Mutating a nanobody against sporulation protein YabP

The target was sporulation protein YabP from Clostridia, possibly just one domain of it.

Target sequence: MSEQKLHQISLVNREEFKMKGVTKVETFDDVEIILETNMGPLSLRGENLHINQLNLETGDLSVIGQVKAIQYLEAQGVKAAKGKGKNILDRLLK

Starting nanobody, numbered sequentially along the chain: QVQLQESGGGLVQAGGSLRLSCAASGSTFGISVMGWYRQAPGKQREFVAISGKTQTVDAGSVKGRFTISRDNAKNTVYLQMNSLEPEDTAVYYCNVYVGGVDYWGQGTQVTVSA

Predicted starting complex, target first:
């Protein structure tokens, strides 16, 4: 408990995304940033995304841009799209 | 399997400059983020800078003094270090994250004398 880092997200005006709990940046460009976090992988999608500040020792991240989606991802495997794509996959199997 | 080779470290007086290089070889397909970390004696390894394919971010402690850049065709990342201070003395490590695995170079020593 006392050694677990806080996991927190804030979003101001869909333009400034901040979080605590970042452990790694896997991908970052102007339309998608994929992060490893202490609560699992996270995808941030949008337009004109820039990482403004990053401190991996404290786990802090700040992103500026137009934010469209924030999605936690499954770790790996064919069920990675479980959150959004599961109903689509079930329909396609018919 | 990715292998990383750093170069460019050395001894420099305070206020001076160094440029570090790191070339990635092996199974380099899919490398998205390359970066630099450093570890001073008796301290934890700390973040210095990372580069995606089109943008970069660096630690606040080196902002304005260090510039990361990369050559995507050569899978090579650079760290231009200006206005060096004695507290920048450390072993500098190159890092690549691919397929959920961290790959690290063996490190290059940077020593900044007063």
């Amino acid at each position: 408990m006392s050694e677990q880092k806080l996991h927190q997200i804030s979003l101001v005006n869909r333009e400034e995304f901040k979080m605590k709990g970042v452990t790694k940046v896997e991908t970052f460009d102007d339309v998608e940033i994929i992060l490893e976090t202490n609560m699992g992988p996270l995808s941030l999608r949008g337009e004109n995304l820039h990482i403004n500040q990053l401190n991996l020792e404290t786990g802090d991240l700040s992103v500026i841009g137009q934010v469209k989606a924030i999605q936690y991802l499954e770790a790996q495997g064919v069920k990675a799209a479980k959150g959004k794509g599961k109903n689509i996959l079930d329909r396609l199997l018919k | 399997q990715v292998q990383l080779q750093e170069s460019g470290g050395g001894l420099v007086q305070a206020g001076g400059s160094l440029r570090l290089s790191c070339a990635a070889s092996g199974s380099t397909f899919g490398i998205s983020v390359m970066g630099w970390y450093r570890q001073a004696p008796g301290k934890q390894r700390e973040f210095v800078a990372i580069s995606g394919k089109t943008q970069t971010v660096d630690a606040g402690s080196v902002k304005g003094r260090f510039t990361i850049s990369r050559d995507n065709a050569k899978n090579t990342v650079y760290l231009q270090m200006n206005s060096l201070e004695p507290e920048d003395t450390a072993v500098y490590y190159c890092n690549v994250y691919v397929g959920g695995v961290d790959y690290w170079g063996q490190g290059t020593q940077v020593t900044v004398s007063a």

None of these nanobodies was made or assayed, so every structure and binding effect here is a prediction.

1. With I50L and D102Y, the variant was expected to be a weaker binder than the starting design, which remained the template. In CDR2, Ile50 had rested against the target's Val25, Phe28 and Leu54, and leucine lost touch with Leu54. In CDR3, Tyr102 gave up the aspartate's salt bridge to target Lys24 and hydrogen-bonded to the backbone of Val25. Either the poorer hydrophobic fit or the missing charge could have been responsible.

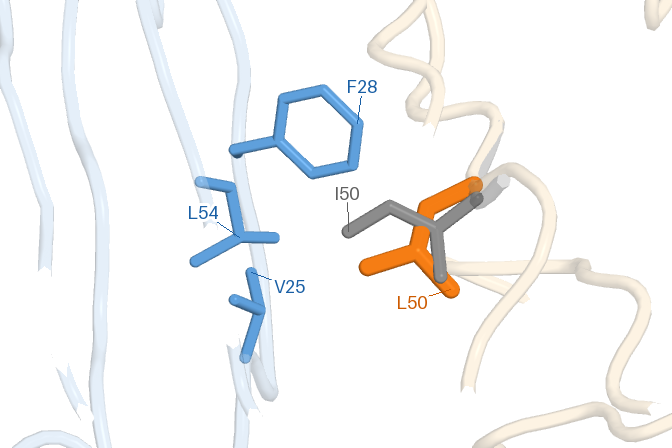
I50L near target Val25, Phe28 and Leu54, with the old side chain in gray, the new one in orange and target residues in blue. These views use one predicted model apiece and draw its polar contacts as dashes; the text counts only contacts that most of the models share.

2. V33I with G100D left the expected binding about the same, and the template was kept. In CDR1, the slightly larger Ile33 stayed against target Phe28 but traded Thr27 for Glu26. Gly100 in CDR3 had no steady partner, and the aspartate brought a negative charge close to the similarly charged Glu26. Both mutations may have been harmless, or their effects may have cancelled.

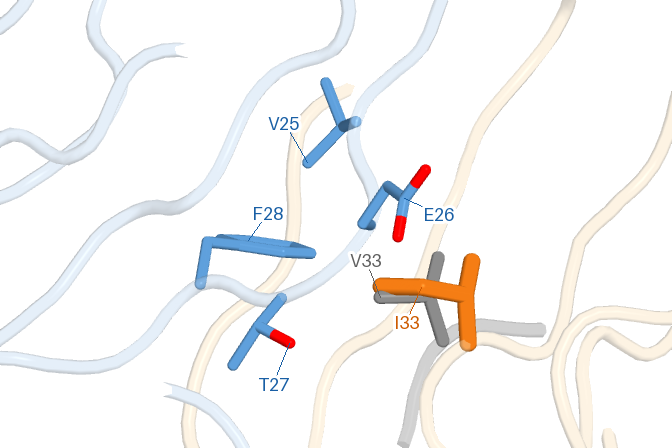
V33I beside target Val25, Glu26, Thr27 and Phe28.

3. N95E and Y97K, both in CDR3, gave what was expected to be a weaker binder, so neither was adopted. Asn95 had hydrogen-bonded to target Lys24, while Glu95 found no lasting contact. Tyr97 had lain against the target's Lys24 and Glu26 and hydrogen-bonded to Glu36. Lys97 formed a salt bridge with Glu26 but also sat near the positive Lys24. With opposite charges side by side on this strand, attracting one probably meant repelling the other.

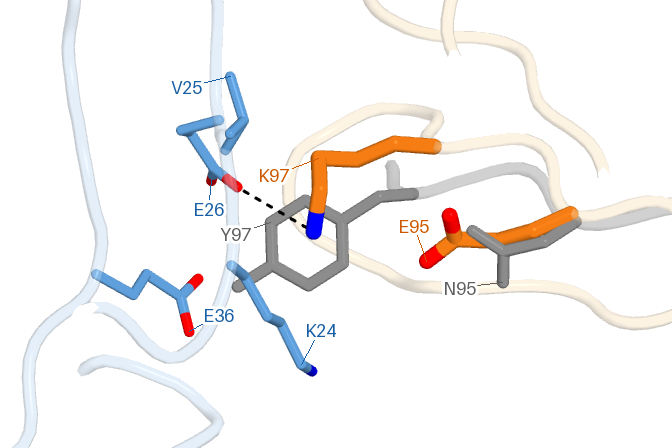
Y97K and N95E with target Lys24, Val25, Glu26 and Glu36.

4. The variant carrying G52S and G100D was expected to be a stronger binder and became the template. Gly52 in CDR2 had only grazed target Phe28, whereas serine nestled against it and hydrogen-bonded to its backbone. Asp100 reached the target's helical Lys82, though it was still near Glu26. Since G100D had brought no net gain alongside V33I, the serine was the likelier contributor, but neither mutation was tried alone.

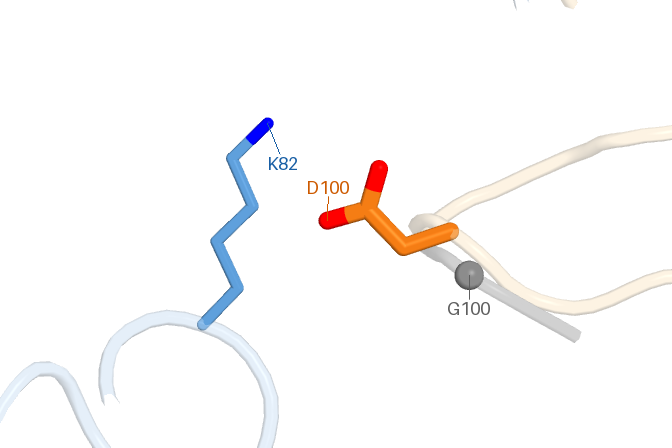
G100D and target Lys82.

5. V33F was expected to make a much weaker binder and was discarded. Val33 had sat against target Phe28, and with phenylalanine there, no reliable model of the complex emerged. Isoleucine had been accommodated earlier, which suggested room for a modest aliphatic side chain but not for a ring.

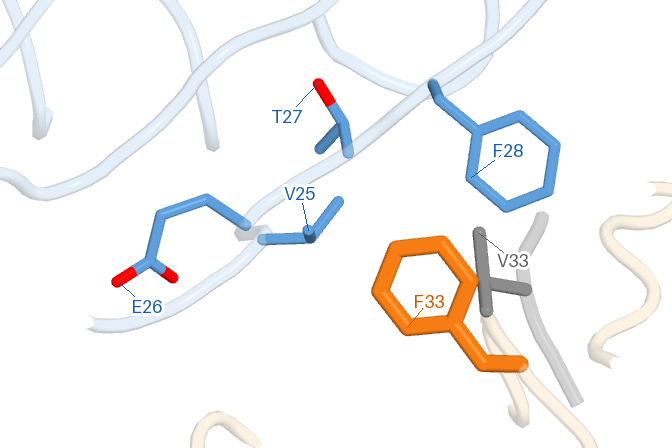
V33F near target Val25, Glu26, Thr27 and Phe28.

6. After D100E, the expected binding was essentially unchanged, and Asp100 stayed. The longer glutamate left both Glu26 and Lys82 of the target and only brushed Lys79, while the nanobody's Tyr97 regained its hydrogen bond to target Glu36. Losing a repulsion may have offset losing a contact, or this position may simply have mattered little.

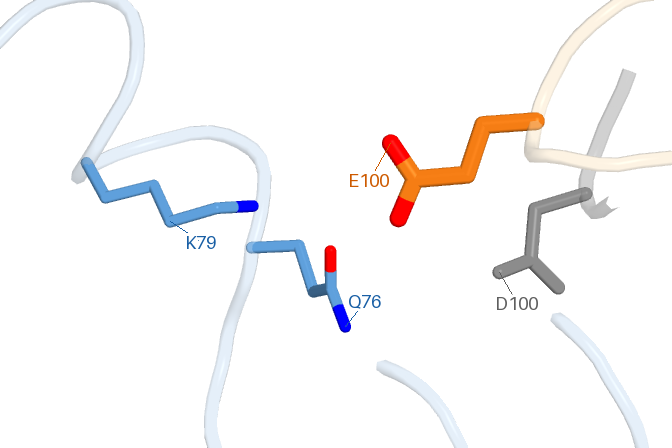
D100E with target Gln76 and Lys79.

7. V98A yielded what was expected to be a stronger binder, and it joined G52S and G100D in the template. Neither valine nor alanine at this CDR3 position touched the target consistently, and a hydrogen bond from the nanobody's Ser32 to target Thr27 disappeared. The contacts did not explain the gain, though an effect on loop shape was possible.

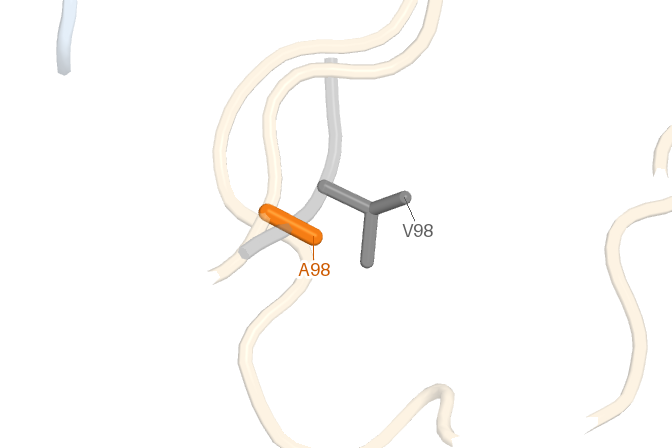
V98A, with no target residue close enough to be drawn.

8. The T54D variant was expected to be a weaker binder and was set aside. Thr54 in CDR2 had lightly touched the target's Phe28 and Asp29, and aspartate kept no steady contact. A carboxylate was plausibly a poor neighbor for an aromatic ring and another acid.

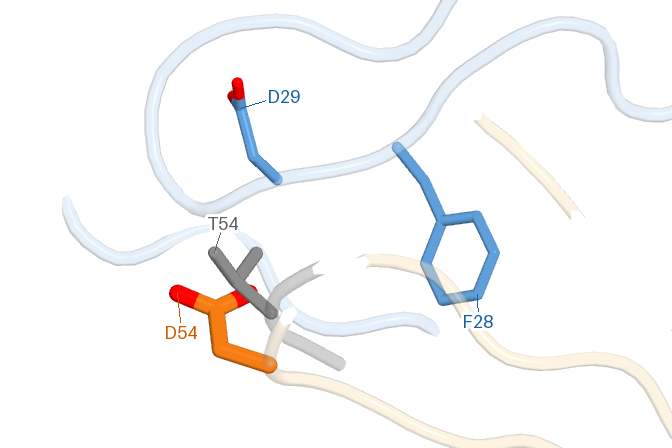
T54D near target Phe28 and Asp29.

9. With D102N, a much weaker binder was expected, and the template kept Asp102. Asparagine replaced the salt bridge to target Lys24 with hydrogen bonds to Lys24 and Glu26, and the nanobody's Tyr97 came away from Lys24. Because asparagine is nearly the same size as aspartate, this single mutation pointed to the charge as the important feature. The new contacts evidently did not compensate.

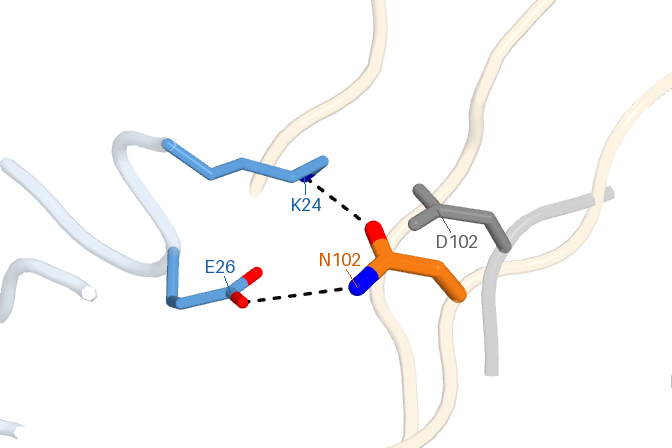
D102N with target Lys24 and Glu26.

10. Combining V33E with Y103W produced a variant expected to be a far weaker binder, and both were dropped. It could not be placed on the target with confidence. Tyr103 in CDR3 had made no steady contact, whereas Val33 had leaned on target Phe28. Suspicion therefore fell on putting an acid in that hydrophobic spot near target Glu26, although the tryptophan could not be cleared.

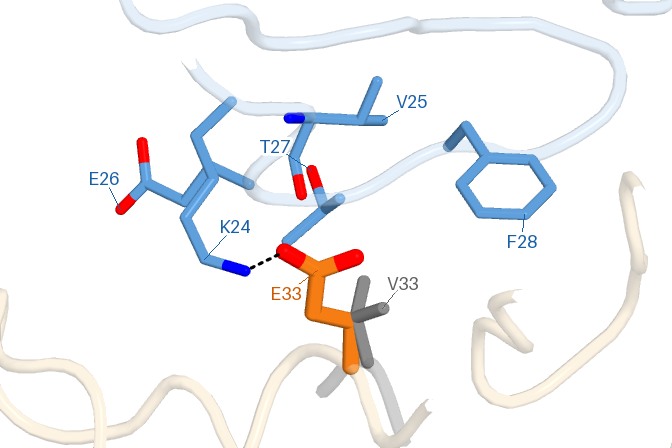
V33E beside the target stretch from Lys24 to Phe28.

11. S52N was expected to give a much weaker binder, so Ser52 was retained. Serine had fitted against target Phe28 while hydrogen-bonding to its backbone, and the asparagine variant had no dependable bound arrangement. Asparagine can also donate hydrogen bonds, so its extra bulk or different geometry was the likely problem.

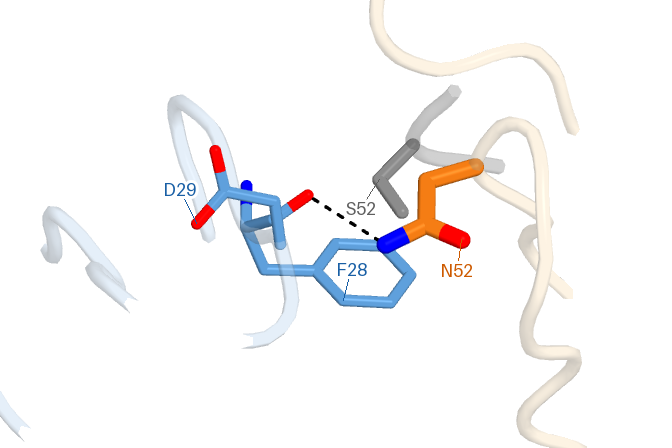
S52N near target Phe28 and Asp29.

12. For S32F together with S52K, the expectation was a far weaker binder, and the template stood. The two serines had hydrogen-bonded to the target backbone, Ser32 of CDR1 at Glu26 and Ser52 at Phe28. With large side chains at both, no trustworthy complex was modelled. A lysine failing to fit at position 52 would agree with the asparagine result, but the phenylalanine's share was unknown.

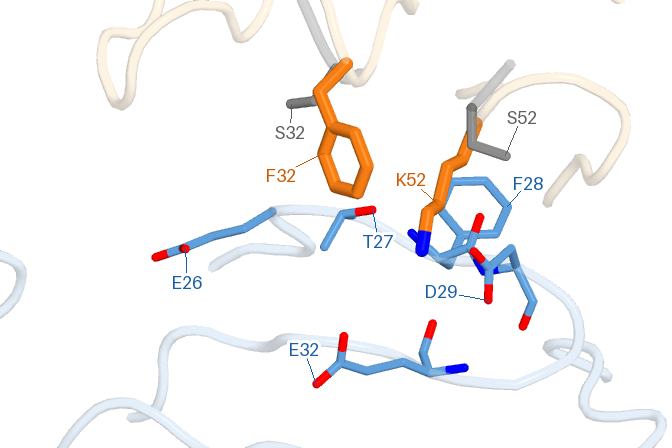
S52K and S32F with target Glu26, Thr27, Phe28, Asp29 and Glu32.

13. S32K was expected to make neither a stronger nor a weaker binder and was not carried forward. The hydrogen bond to the backbone of target Glu26 was lost, and the lysine only skimmed Glu26 and Thr27 without forming a salt bridge. That hydrogen bond thus looked dispensable, and the position could take a long, flexible side chain.

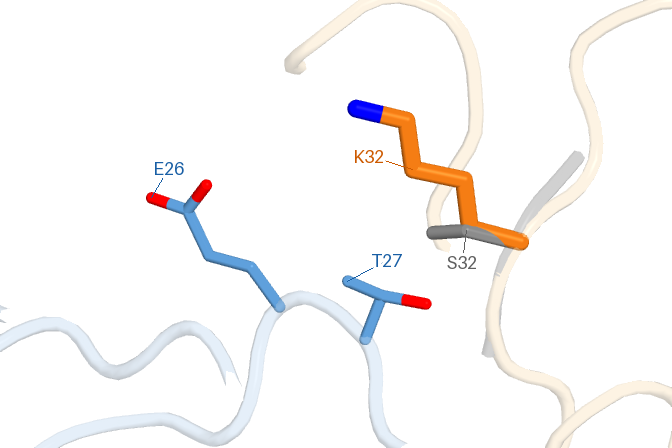
S32K beside target Glu26 and Thr27.

14. Introducing T56D gave a variant expected to be a much weaker binder, and it was rejected. Thr56 in CDR2 had made only slight contact with target Phe28, and aspartate made no steady contact. The whole nanobody shifted, with its framework residues Glu46 and Phe47 losing their hold on target Glu57. Thr56 may have helped position CDR2, or the added charge may have been unwelcome near Phe28.

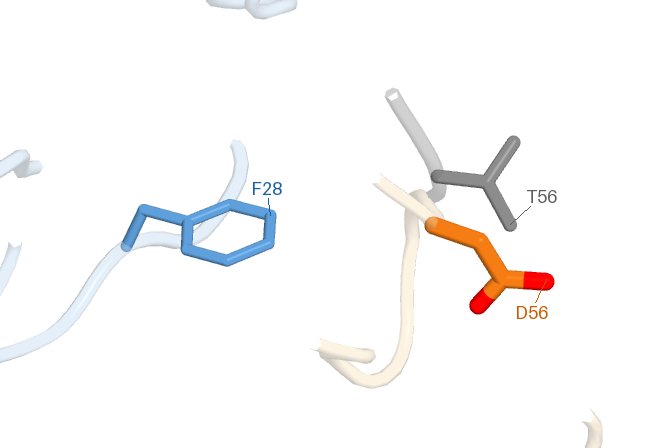
T56D and target Phe28.

15. The pair S52A and Y97E was expected to make a far weaker binder, leaving the template as it was. Ala52 still touched target Phe28 but had no hydroxyl to bond with its backbone. Glu97 formed a salt bridge with target Lys24 while pressing against the negative Glu26, mirroring the conflict seen with lysine. Either mutation could have caused the drop.

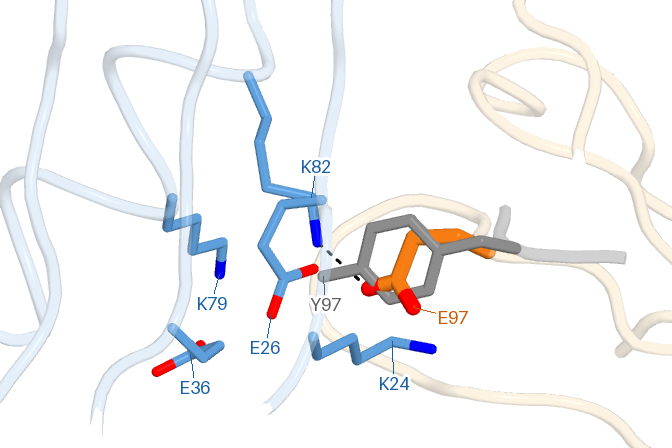
Y97E among target Lys24, Glu26, Glu36, Lys79 and Lys82.

16. With S51Y and Y97R, the nanobody was expected to be a much weaker binder, and neither mutation was kept. Ser51 in CDR2 had just reached target Phe28, and Tyr97 had spanned the target's Lys24 and Glu26. The variant gave no credible complex, so crowding by Tyr51 and repulsion between Arg97 and Lys24 both remained conjectures.

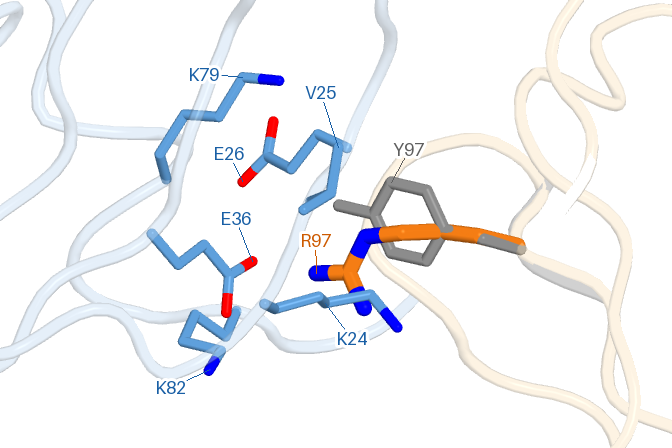
Y97R among target Lys24, Val25, Glu26, Glu36, Lys79 and Lys82.

17. N95E paired with Y97D was expected to yield a weaker binder and did not replace the template. Glu95, like the asparagine in this template, hardly touched target Lys24. Asp97 made a salt bridge to Lys24 but lay close to Glu26 and lost the tyrosine's packing on both. A new hydrogen bond from the nanobody's Gly99 backbone to target Lys82 was apparently not enough to make up for that.

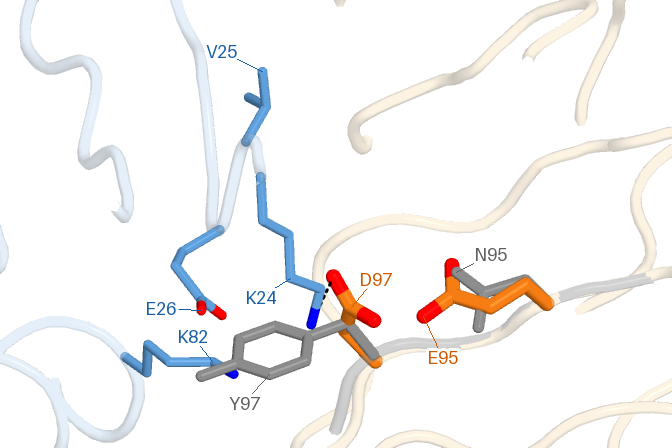
Y97D and N95E with target Lys24, Val25, Glu26 and Lys82.

18. F29S and D58E together were expected to make a stronger binder, and both entered the template. Neither position 29 in CDR1 nor position 58 in CDR2 had a steady target contact before or after. Elsewhere, the nanobody's framework Lys63 gained a hydrogen bond to the backbone of target Asn52. The benefit was presumably indirect and could not be assigned to either mutation.

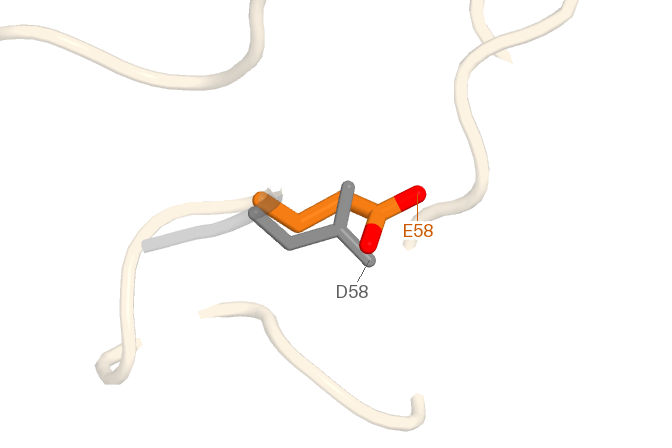
D58E, with no target residue near enough to be shown.

19. A variant with Y97T and D102W was expected to be a far weaker binder, so the template was unchanged. The short Thr97 still touched target Glu26 but no longer reached Lys24. Trp102 lay against Lys24 without the aspartate's salt bridge. Given the D102N result, the lost charge might have sufficed, and the missing ring at position 97 may have added to the cost.

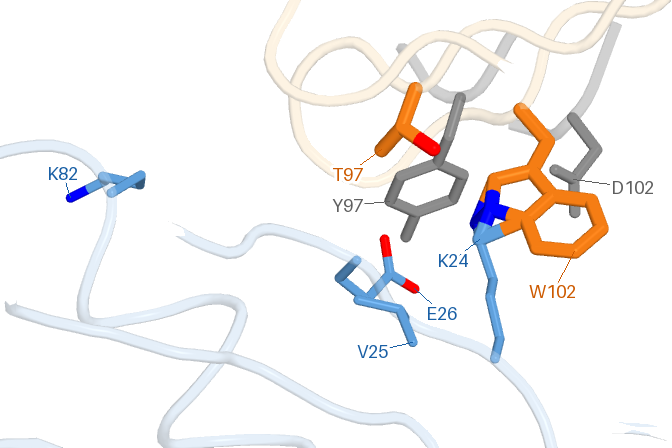
Y97T and D102W with target Lys24, Val25, Glu26 and Lys82.

The best design overall carried F29S, G52S, D58E, V98A and G100D. It was expected to be a much stronger binder than the starting nanobody, and its interface was modelled with confidence.

Final sequence: QVQLQESGGGLVQAGGSLRLSCAASGSTSGISVMGWYRQAPGKQREFVAISSKTQTVEAGSVKGRFTISRDNAKNTVYLQMNSLEPEDTAVYYCNVYAGDVDYWGQGTQVTVSA

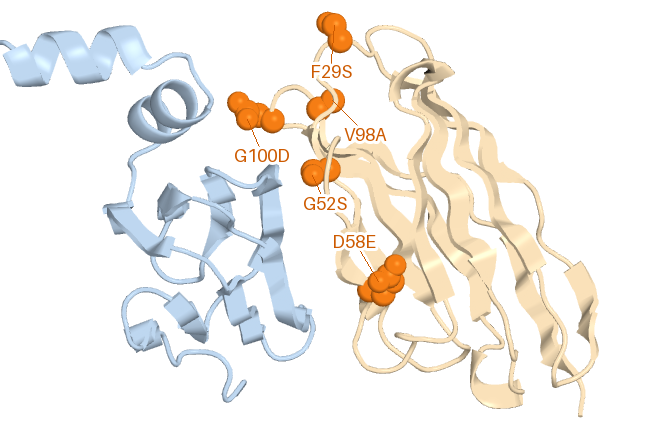
The whole final complex, with the target in pale blue, the nanobody in pale orange and side chains that differ from the start as orange spheres.

For this target, the predictions favored a close fit around its Phe28, supplied by the nanobody's Val33, Ile50 and Ser52. Position 33 suited a compact aliphatic residue, and position 52 a small one, preferably a serine able to reach the target backbone. Phenylalanine at 33, asparagine at 52, and aspartate at nearby 54 or 56 were each disfavored on their own.

At the target's Lys24 and Glu26, the predictions favored a negative charge at nanobody position 102 and a neutral aromatic residue at 97. Every variant that replaced Tyr97 fared worse, even with a new salt bridge, although each also carried another mutation. Position 32 tolerated lysine, and position 100 accepted either acid, with Asp100 forming a salt bridge to target Lys82 in the final model.

The rest of the modelled interface came from nanobody residues that were never mutated. Tyr37, Phe47 and Val57 covered the target's hydrophobic Ile51, Leu54 and Leu56, Glu46 and Phe47 met its Glu57, and Gln55 and Lys63 bonded to its backbone at Leu49 and Asn52. The predictions favored keeping that footprint intact, avoiding extra bulk or acids around target Phe28, and also exploring loop positions with no direct contact, where some of the gains arose.